User: The target is a rhodanese-related sulfurtransferase from Bacillota, possibly just one domain of it.

Target sequence: MDARTFKDAIYGDFARMGKVLSSPKRFELLDLLSQSPKSVETLARESNMSMANTSKHLQALLDARLVDYQKNKNYVIYQLANPKVVNLLFSMKSIAEDQISEINHLREDFIVRGDQLETIELEDWFDLKEGDSHVLIDVRPQSEFLSGHIEGAISIPVEELNDHFKNLPSDKEVIAYCRGPYCVYATEAVEFLKEQGYQAARLEAGVHEWKQYQANQNH

Starting minibinder, 66 residues: NEEILERLERLKQKFYAKYNDVLDEFSEKEDSMSDEEKRAYLKKMADIYEIIDEIIELIKEYLRSQ

Backbone model:
């Protein structure tokens, strides 16, 4: 094998990885799996695809070794093959956010909603978490909370909030988080809680953003 | 054996094409299937994929060690 043949083979393999990631649906599936392992049924529902189309995308991700799976009774449960995939997704999102201004406009309009809703940044939460003036809620599905959550958080999935919000202390600010800066569940939770007379704010982060922030604080 | 590895890659792509054909058939009938039937169908497909993938990887490892 000469040097040209070697280079073409190596860059061919690197490029194949990029080609697999060039699908919005495959990107979304990886993002969902970063929160917890999931069945094909759950992935199909949450990505708004048929189970067949979801399975086709998952097969492409399996071939690229970005995901793997385990069998649990009658279910096939997918997961990220390597925790480094989370860092890859963060890097791609960070580059896109810097280069594509429409992403920030969409997030501001749909998630942040300007000055209608209060947003708590990670650095502010880092300072607030030691006090007792706030309660932190995780409004993701419970399986995602069980997979990993911000310490001290209470699990109240957004679809169950109407049934359980009265258990929250009315004299504290309720801070809600979900999957990260592009997840609407926390926005919906805060809107609902404010309609019920609570003081509420959205944390502009999910579990992975929080973990990365903590790691940077500790060096 | 570079030629054998190329033939193996072509067979892998042919398997994936057939695998996708079966998913297309599933897509045509999944709305008429119970949740249990859909799970069983996809579990069977995952079992087949796992076996084929393991065979391919074992062959690649053998050829690289020669």
């Amino acid at each position: 094998m000469d040097a040209r043949t070697f280079k073409d083979a190596i860059y061919g393999d690197f490029a194949r990885m990029g080609k697999v990631l060039s699908s919005p649906k495959r990107f979304e599936l990886l993002d969902l799996l970063s929160q917890s392992p999931k069945s094909v049924e759950t992935l199909a529902r949450e990505s708004n695809m048929s189970m067949a189309n979801t399975s086709k995308h998952l097969q492409a991700l399996l071939d690229a070794r970005l995901v793997d799976y385990q069998k649990n009774k009658n279910y096939v449960i997918y997961q990220l093959a390597n925790p480094k995939v989370v860092n890859l997704l963060f890097s791609m999102k960070s580059i896109a956010e810097d280069q594509i201004s429409e992403i920030n406009h969409l997030r501001e309009d749909f998630i942040v909603r300007g000055d209608q809703l209060e947003t708590i940044e990670l650095e502010d939460w880092f300072d607030l978490k030691e006090g007792d003036s706030h309660v932190l809620i995780d409004v993701r599905p419970q399986s995602e909370f069980l997979s990993g959550h911000i310490e001290g958080a209470i699990s109240i999935p957004v679809e169950e909030l109407n049934d359980h919000f009265k258990n929250l202390p009315s004299d504290k600010e309720v801070i809600a988080y979900c999957r990260g800066p592009y997840c609407v569940y926390a926005t919906e939770a805060v809107e609902f809680l404010k309609e019920q007379g609570y003081q509420a704010a959205r944390l502009e982060a999910g579990v992975h953003e929080w973990k990365q922030y903590q790691a940077n604080q500790n060096h | 054996n570079e030629e054998i590895l190329e033939r193996l890659e072509r067979l892998k792509q042919k398997f994936y094409a057939k695998y996708n054909d079966v998913l297309d058939e599933f897509s045509e009938k999944e709305d008429s299937m119970s949740d249990e039937e859909k799970r069983a169908y996809l579990k069977k497909m995952a079992d087949i994929y796992e076996i084929i993938d393991e065979i391919i990887e074992l062959i690649k490892e053998y050829l690289r060690s020669q």

What is the site like?

Reply: It spans helices, strands and loops from target Val40 to Val76, mixing hydrophobic, polar and charged side chains. All structures and outcomes here are computed, not measured.

User: What does histidine in place of binder Lys38 do?

Reply: Predicted affinity falls. Neither this second-helix mutant nor the starting design docks reliably, so contacts cannot say why.

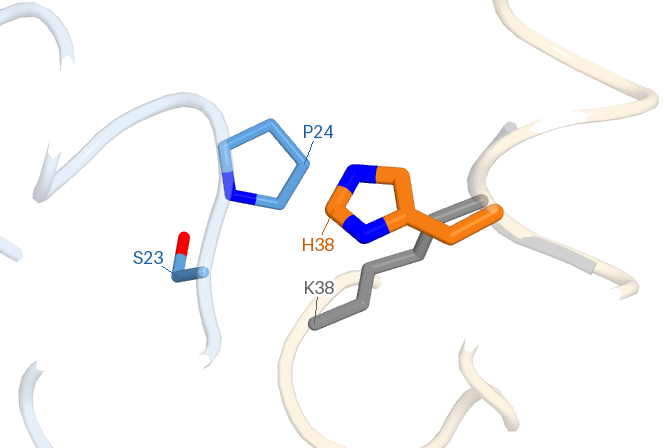
Histidine in place of Lys38 near target Ser23 and Pro24, with the old side chain gray, the new one orange and target residues blue. The close-ups each come from a single predicted structure, whose polar contacts are dashed; the text follows the consensus of the predictions, so the two can differ.

User: And asparagine in place of Leu42, with aspartate in place of Glu57?

Reply: This second-helix pair is inferior by the score. The binder still has no settled position.

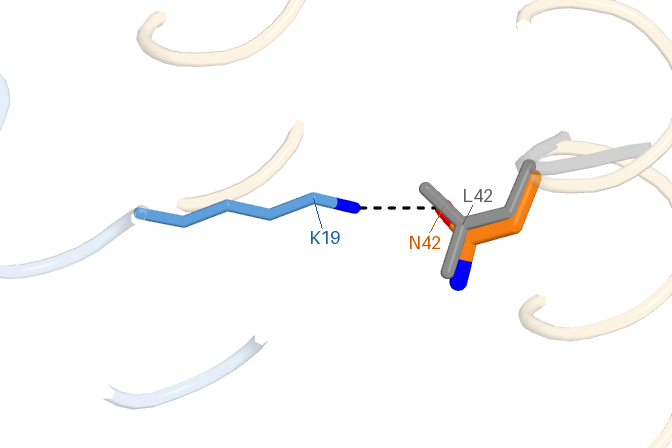
Asparagine in place of Leu42, with target Lys19.

User: What about tyrosine in place of Lys38?

Reply: It comes out behind in the prediction. Neither ring improves on lysine, for reasons the uncertain docking leaves open.

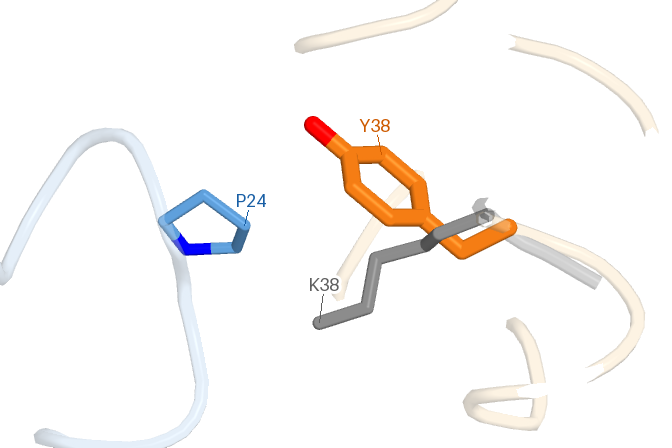
Tyrosine in place of Lys38, with target Pro24.

User: Phenylalanine in place of Tyr19, plus glutamate in place of Asp35?

Reply: Predicted affinity is about the same, so the start remains the current lead. These conservative changes, one in each helix, leave the placement unresolved.

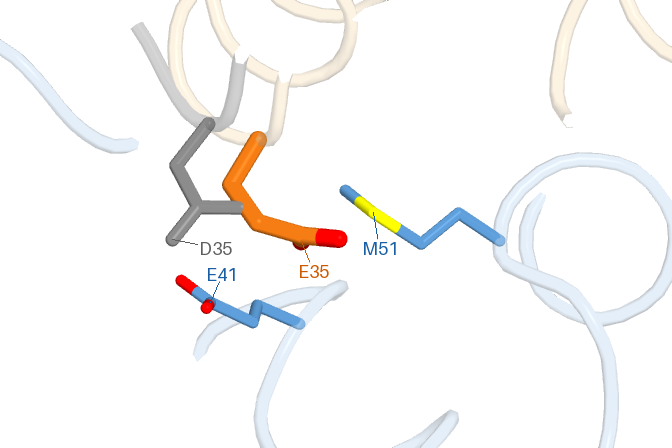
Glutamate in place of Asp35, with target Glu41 and Met51.

User: How does leucine in place of Ser27 fare?

Reply: Predicted affinity is lower. The added hydrophobic bulk on the first helix yields no dependable interface.

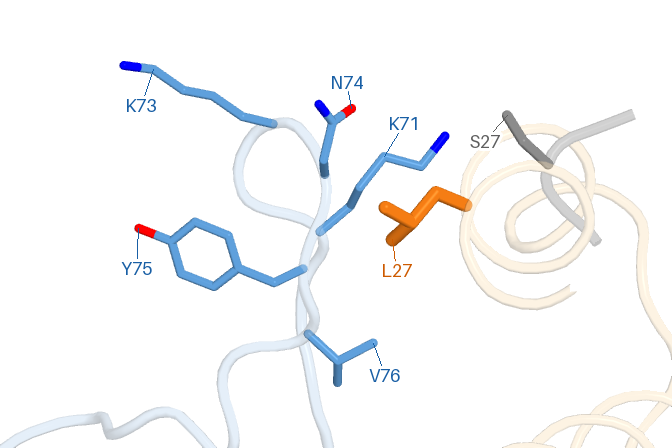
Leucine in place of Ser27, with target Lys71 and Lys73 through Val76.

User: Glutamate in place of Asp24, and threonine in place of Glu30?

Reply: The mutant comes out behind in the prediction. Both changes lie in the first helix, and neither has trustworthy contacts to interpret.

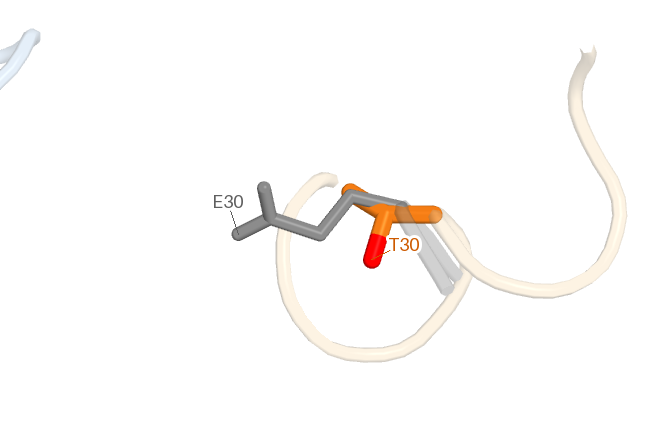
Threonine in place of Glu30, with no target residue near enough to draw.

User: Phenylalanine in place of Leu42, with tryptophan in place of Asp53?

Reply: By the score, it is inferior. Two large aromatics on the second helix do not settle the docking.

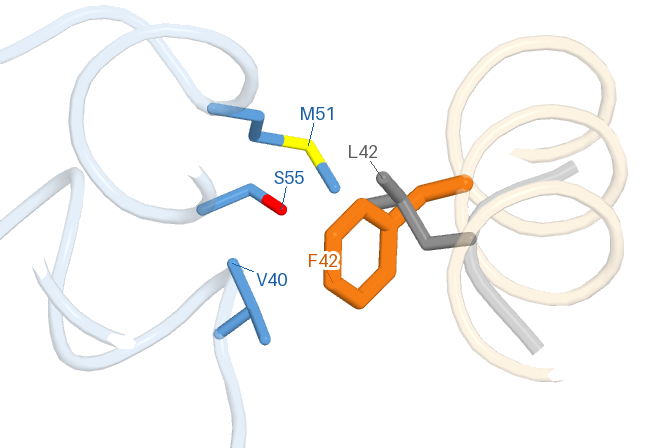
Phenylalanine in place of Leu42, with target Val40, Met51 and Ser55.

User: And glutamine in place of Asp24?

Reply: Predicted affinity falls, so the start is still the current lead. The first helix loses a negative charge, but no reliable structure links that to the result.

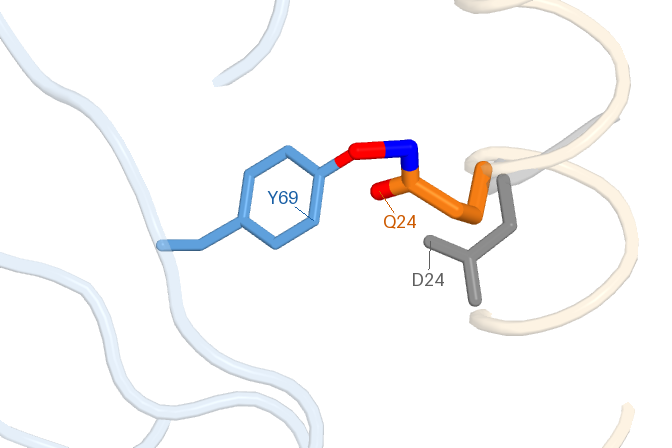
Glutamine in place of Asp24, with target Tyr69.

User: What about phenylalanine in place of Tyr19, with arginine in place of Tyr49?

Reply: Predicted affinity rises, and this mutant becomes the current lead. The binder now docks in a defined way. On its second helix, Arg49 forms a salt bridge with target Asp63, hydrogen-bonds to Gln59 and rests against Leu62, as suits a long side chain with a charged tip. Binder Phe19 also lies against target Gln59. Since Phe19 made little difference in its earlier pairing, arginine seems the likelier cause, though this mutant does not isolate it.

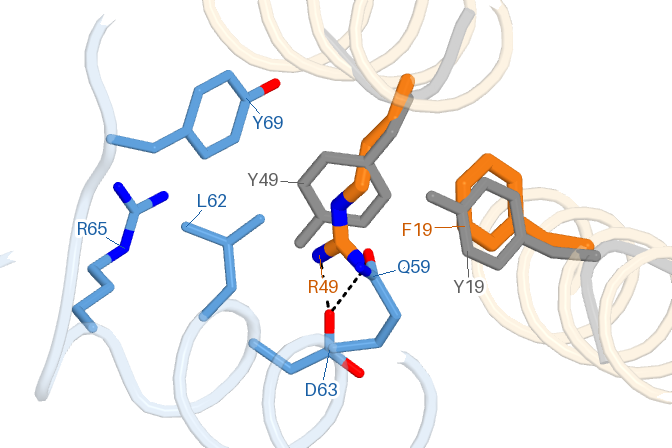
Arginine in place of Tyr49 and phenylalanine in place of Tyr19, with target Gln59, Leu62, Asp63, Arg65 and Tyr69.

User: On that lead, what does leucine in place of Ala46 do?

Reply: Predicted affinity falls steeply. Ala46, on the second helix, nestles against target Tyr69 and Val76, with a backbone hydrogen bond to Tyr69. With leucine the defined docking is lost, suggesting too little room for a larger side chain.

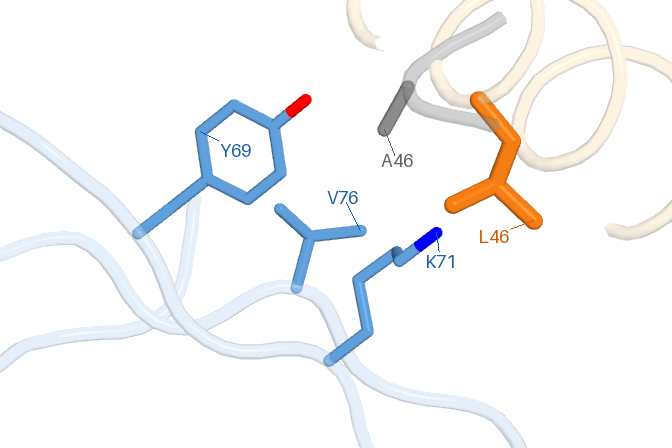
Leucine in place of Ala46, with target Tyr69, Lys71 and Val76.

User: Lysine in place of Arg39, together with alanine in place of Leu42?

Reply: That is far inferior by the score. In the current lead's second helix, Arg39 makes a salt bridge with target Glu41 and touches Asn74 and Tyr75, while binder Leu42 covers target Val40 and Met51. The mutant has no reliable placement. Losing arginine's broad charged group, leucine's hydrophobic bulk or both could be responsible.

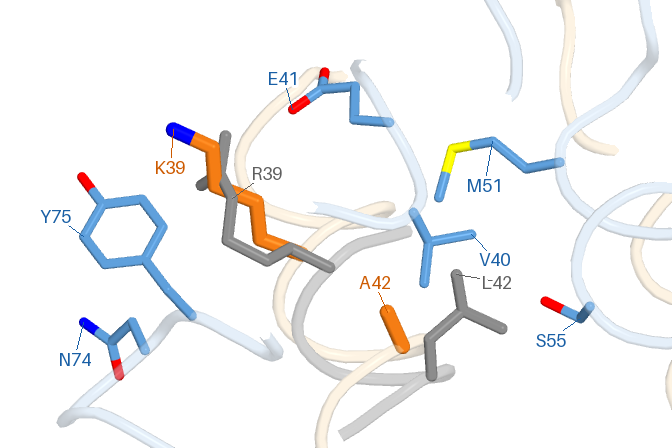
Lysine in place of Arg39 and alanine in place of Leu42, with target Val40, Glu41, Met51, Asn74 and Tyr75.

User: How about methionine in place of Lys43?

Reply: It comes out ahead in the prediction and joins the current lead. On the second helix, lysine touched target Lys73, Asn74 and Val76. Methionine keeps the latter two and trades Lys73 for Lys71 and Tyr75. A flexible, uncharged chain probably suits this hydrophobic patch flanked by lysines. Elsewhere, binder Lys60 comes near target Arg65, a possible repulsion.

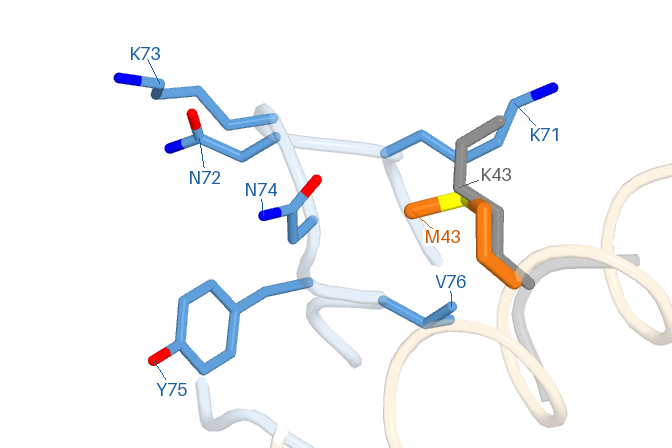
Methionine in place of Lys43, with target Lys71 through Val76.

User: And serine in place of Tyr16?

Reply: Predicted affinity is much higher, making this the current lead. Tyr16, on the first helix, leaned on target Asp63, whereas serine makes no lasting contact. Binder Leu23 shifts from target Ser55 to Ala52, binder Arg39 gains a hydrogen bond to target Tyr75, and binder Leu42 reaches target Glu41. Binder Asp24 loses its salt bridge to target Lys56, but binder Asp35 no longer sits near the like-charged target Glu41. Removing the ring may let the helices seat better.

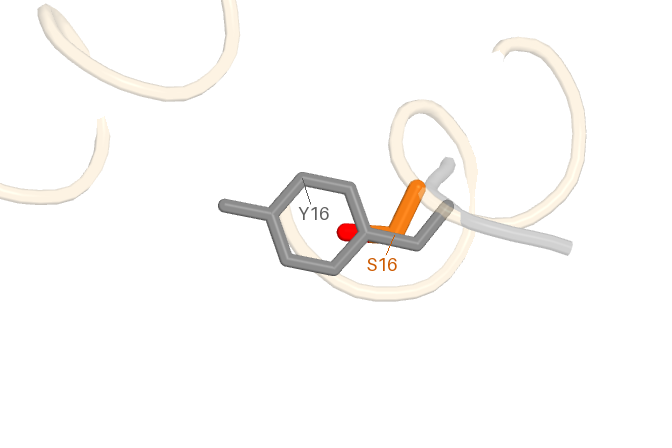
Serine in place of Tyr16, with no target residue near enough to draw.

User: Isoleucine in place of Phe26, plus leucine in place of Ala46?

Reply: The pair comes out far behind in the prediction. Phe26, on the first helix, contacts target Met51 and Ala52, while isoleucine reaches only Ala52. Binder Glu30 also loses its packing against Met51. Binder Leu46 still touches target Tyr69 and Val76, but it was harmful alone, so isoleucine's share is unclear.

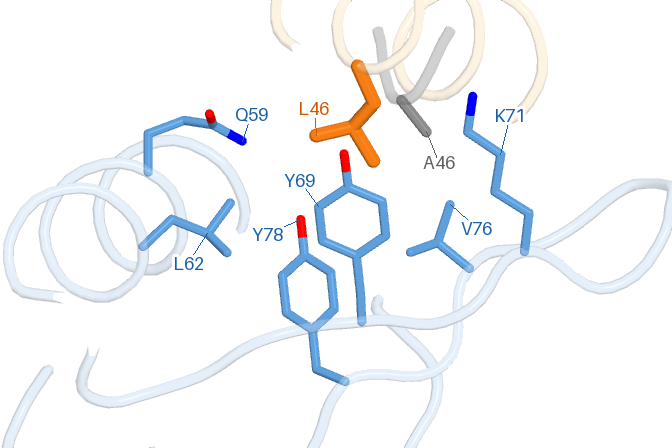
Leucine in place of Ala46, with target Leu62, Tyr69, Lys71 and Val76.

User: What happens with tyrosine in place of Arg49?

Reply: Predicted affinity is much lower. Tyrosine still touches target Gln59 and Leu62 and hydrogen-bonds to Asp63, but the salt bridge, the hydrogen bond to Gln59 and the Tyr69 contact are gone. This reversal isolates binder Arg49 and suggests that its charge and reach matter.

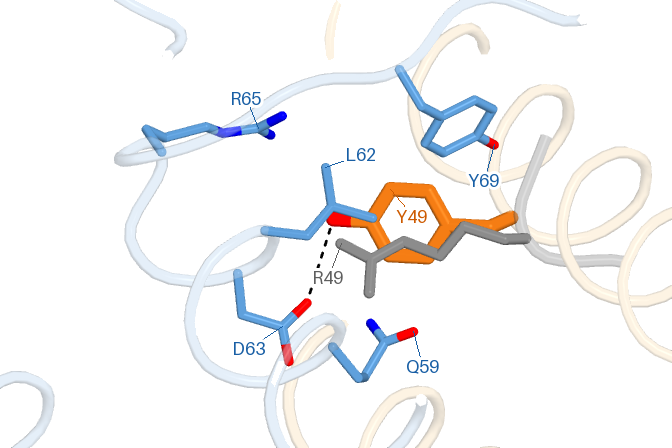
Tyrosine in place of Arg49, with target Gln59, Leu62, Asp63, Arg65 and Tyr69.

User: And glutamate in place of Arg10, along with tyrosine in place of Arg49?

Reply: By the score, this is far inferior to the current lead. Position 10, on the first helix, has no persistent target contact with either side chain. Tyrosine again gives up the salt bridge to target Asp63, and that change probably suffices to explain the drop.

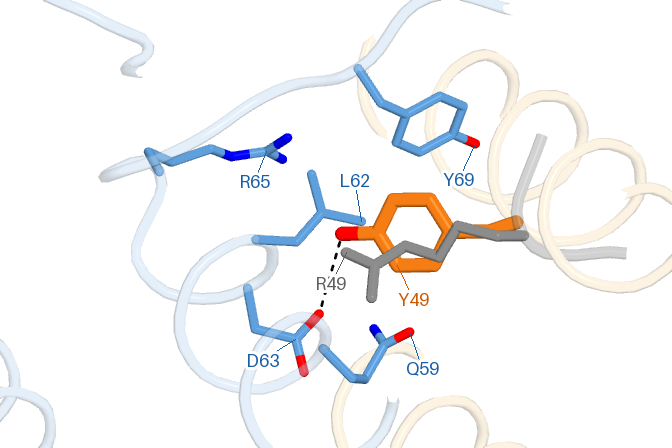
Tyrosine in place of Arg49 in the double mutant, with target Gln59, Leu62, Asp63, Arg65 and Tyr69.

User: Aspartate in place of Phe19, with arginine in place of Lys60?

Reply: Predicted affinity falls sharply. The short aspartate only grazes target Gln59, where the ring lay against it. On the second helix, Arg60 makes no stable contact, ending the like-charge approach to target Arg65. That should be harmless, so I suspect the lost ring, although the changes are not separated.

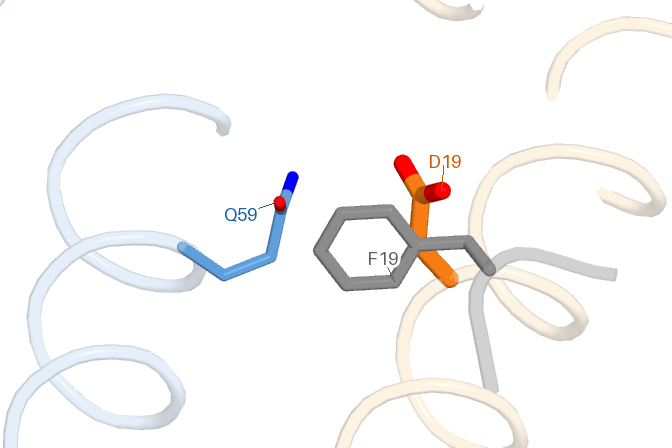
Aspartate in place of Phe19, with target Gln59.

User: What about phenylalanine in place of Glu30?

Reply: It comes out far behind in the prediction. Glu30 lies against target Ser50 and Met51 and hydrogen-bonds to the backbone of Met51 and Ala52. Carboxylates suit the exposed backbone amides at the start of a helix, and phenylalanine cannot replace those bonds, which may be why the docking becomes uncertain.

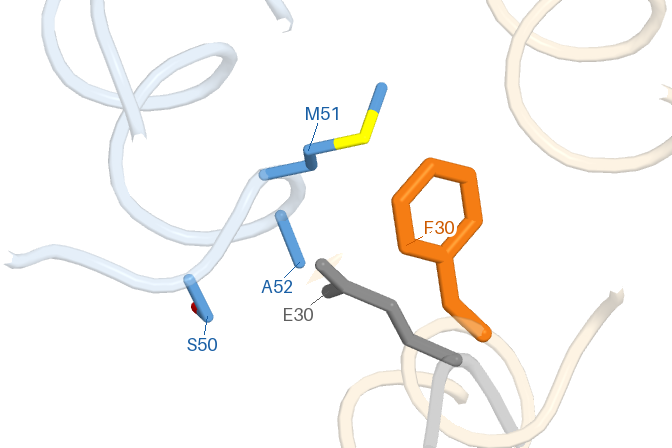
Phenylalanine in place of Glu30, with target Ser50, Met51 and Ala52.

User: Which design is best overall?

Reply: The one with serine in place of Tyr16, phenylalanine in place of Tyr19, methionine in place of Lys43 and arginine in place of Tyr49. Its predicted affinity is far higher than the start's, and its interface is confidently modelled.

Final sequence: NEEILERLERLKQKFSAKFNDVLDEFSEKEDSMSDEEKRAYLMKMADIREIIDEIIELIKEYLRSQ

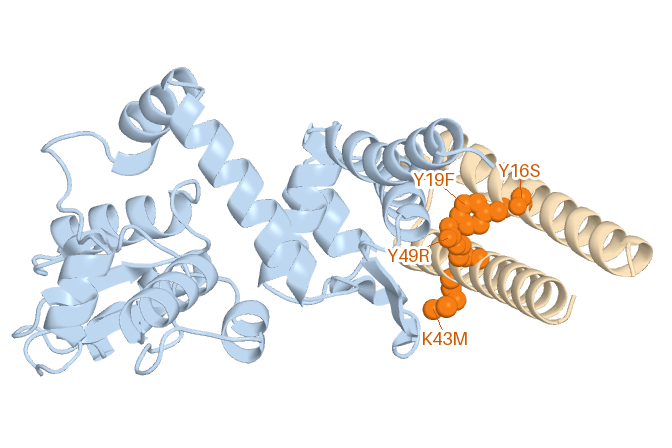
The final complex, with the target pale blue, the binder pale orange and side chains that differ from the start as orange spheres.

User: So what does this target want from a binder?

Reply: On the binder's second helix, the predictions favor arginine at 49 for target Asp63 and Gln59, a small alanine at 46 against Tyr69 and Val76, and methionine at 43 beside Tyr75 and Val76. Binder Arg39 and Leu42, which meet target Tyr75 and Val40 respectively, are supported as a pair. Binder Asp47 and Glu50 form salt bridges with target Lys71, though no mutant tests them.

On the first helix, they favor glutamate at 30 for the backbone of target Met51 and Ala52, and a small serine at 16. Phenylalanines at 19 and 26, against target Gln59 and Met51 respectively, also appear useful, on evidence from paired changes.

The predictions argue against bulk at binder positions 16 and 46, against trading the charged side chains at 30 and 49 for aromatic rings and, less certainly, against shrinking the hydrophobic residues at 19, 26 and 42.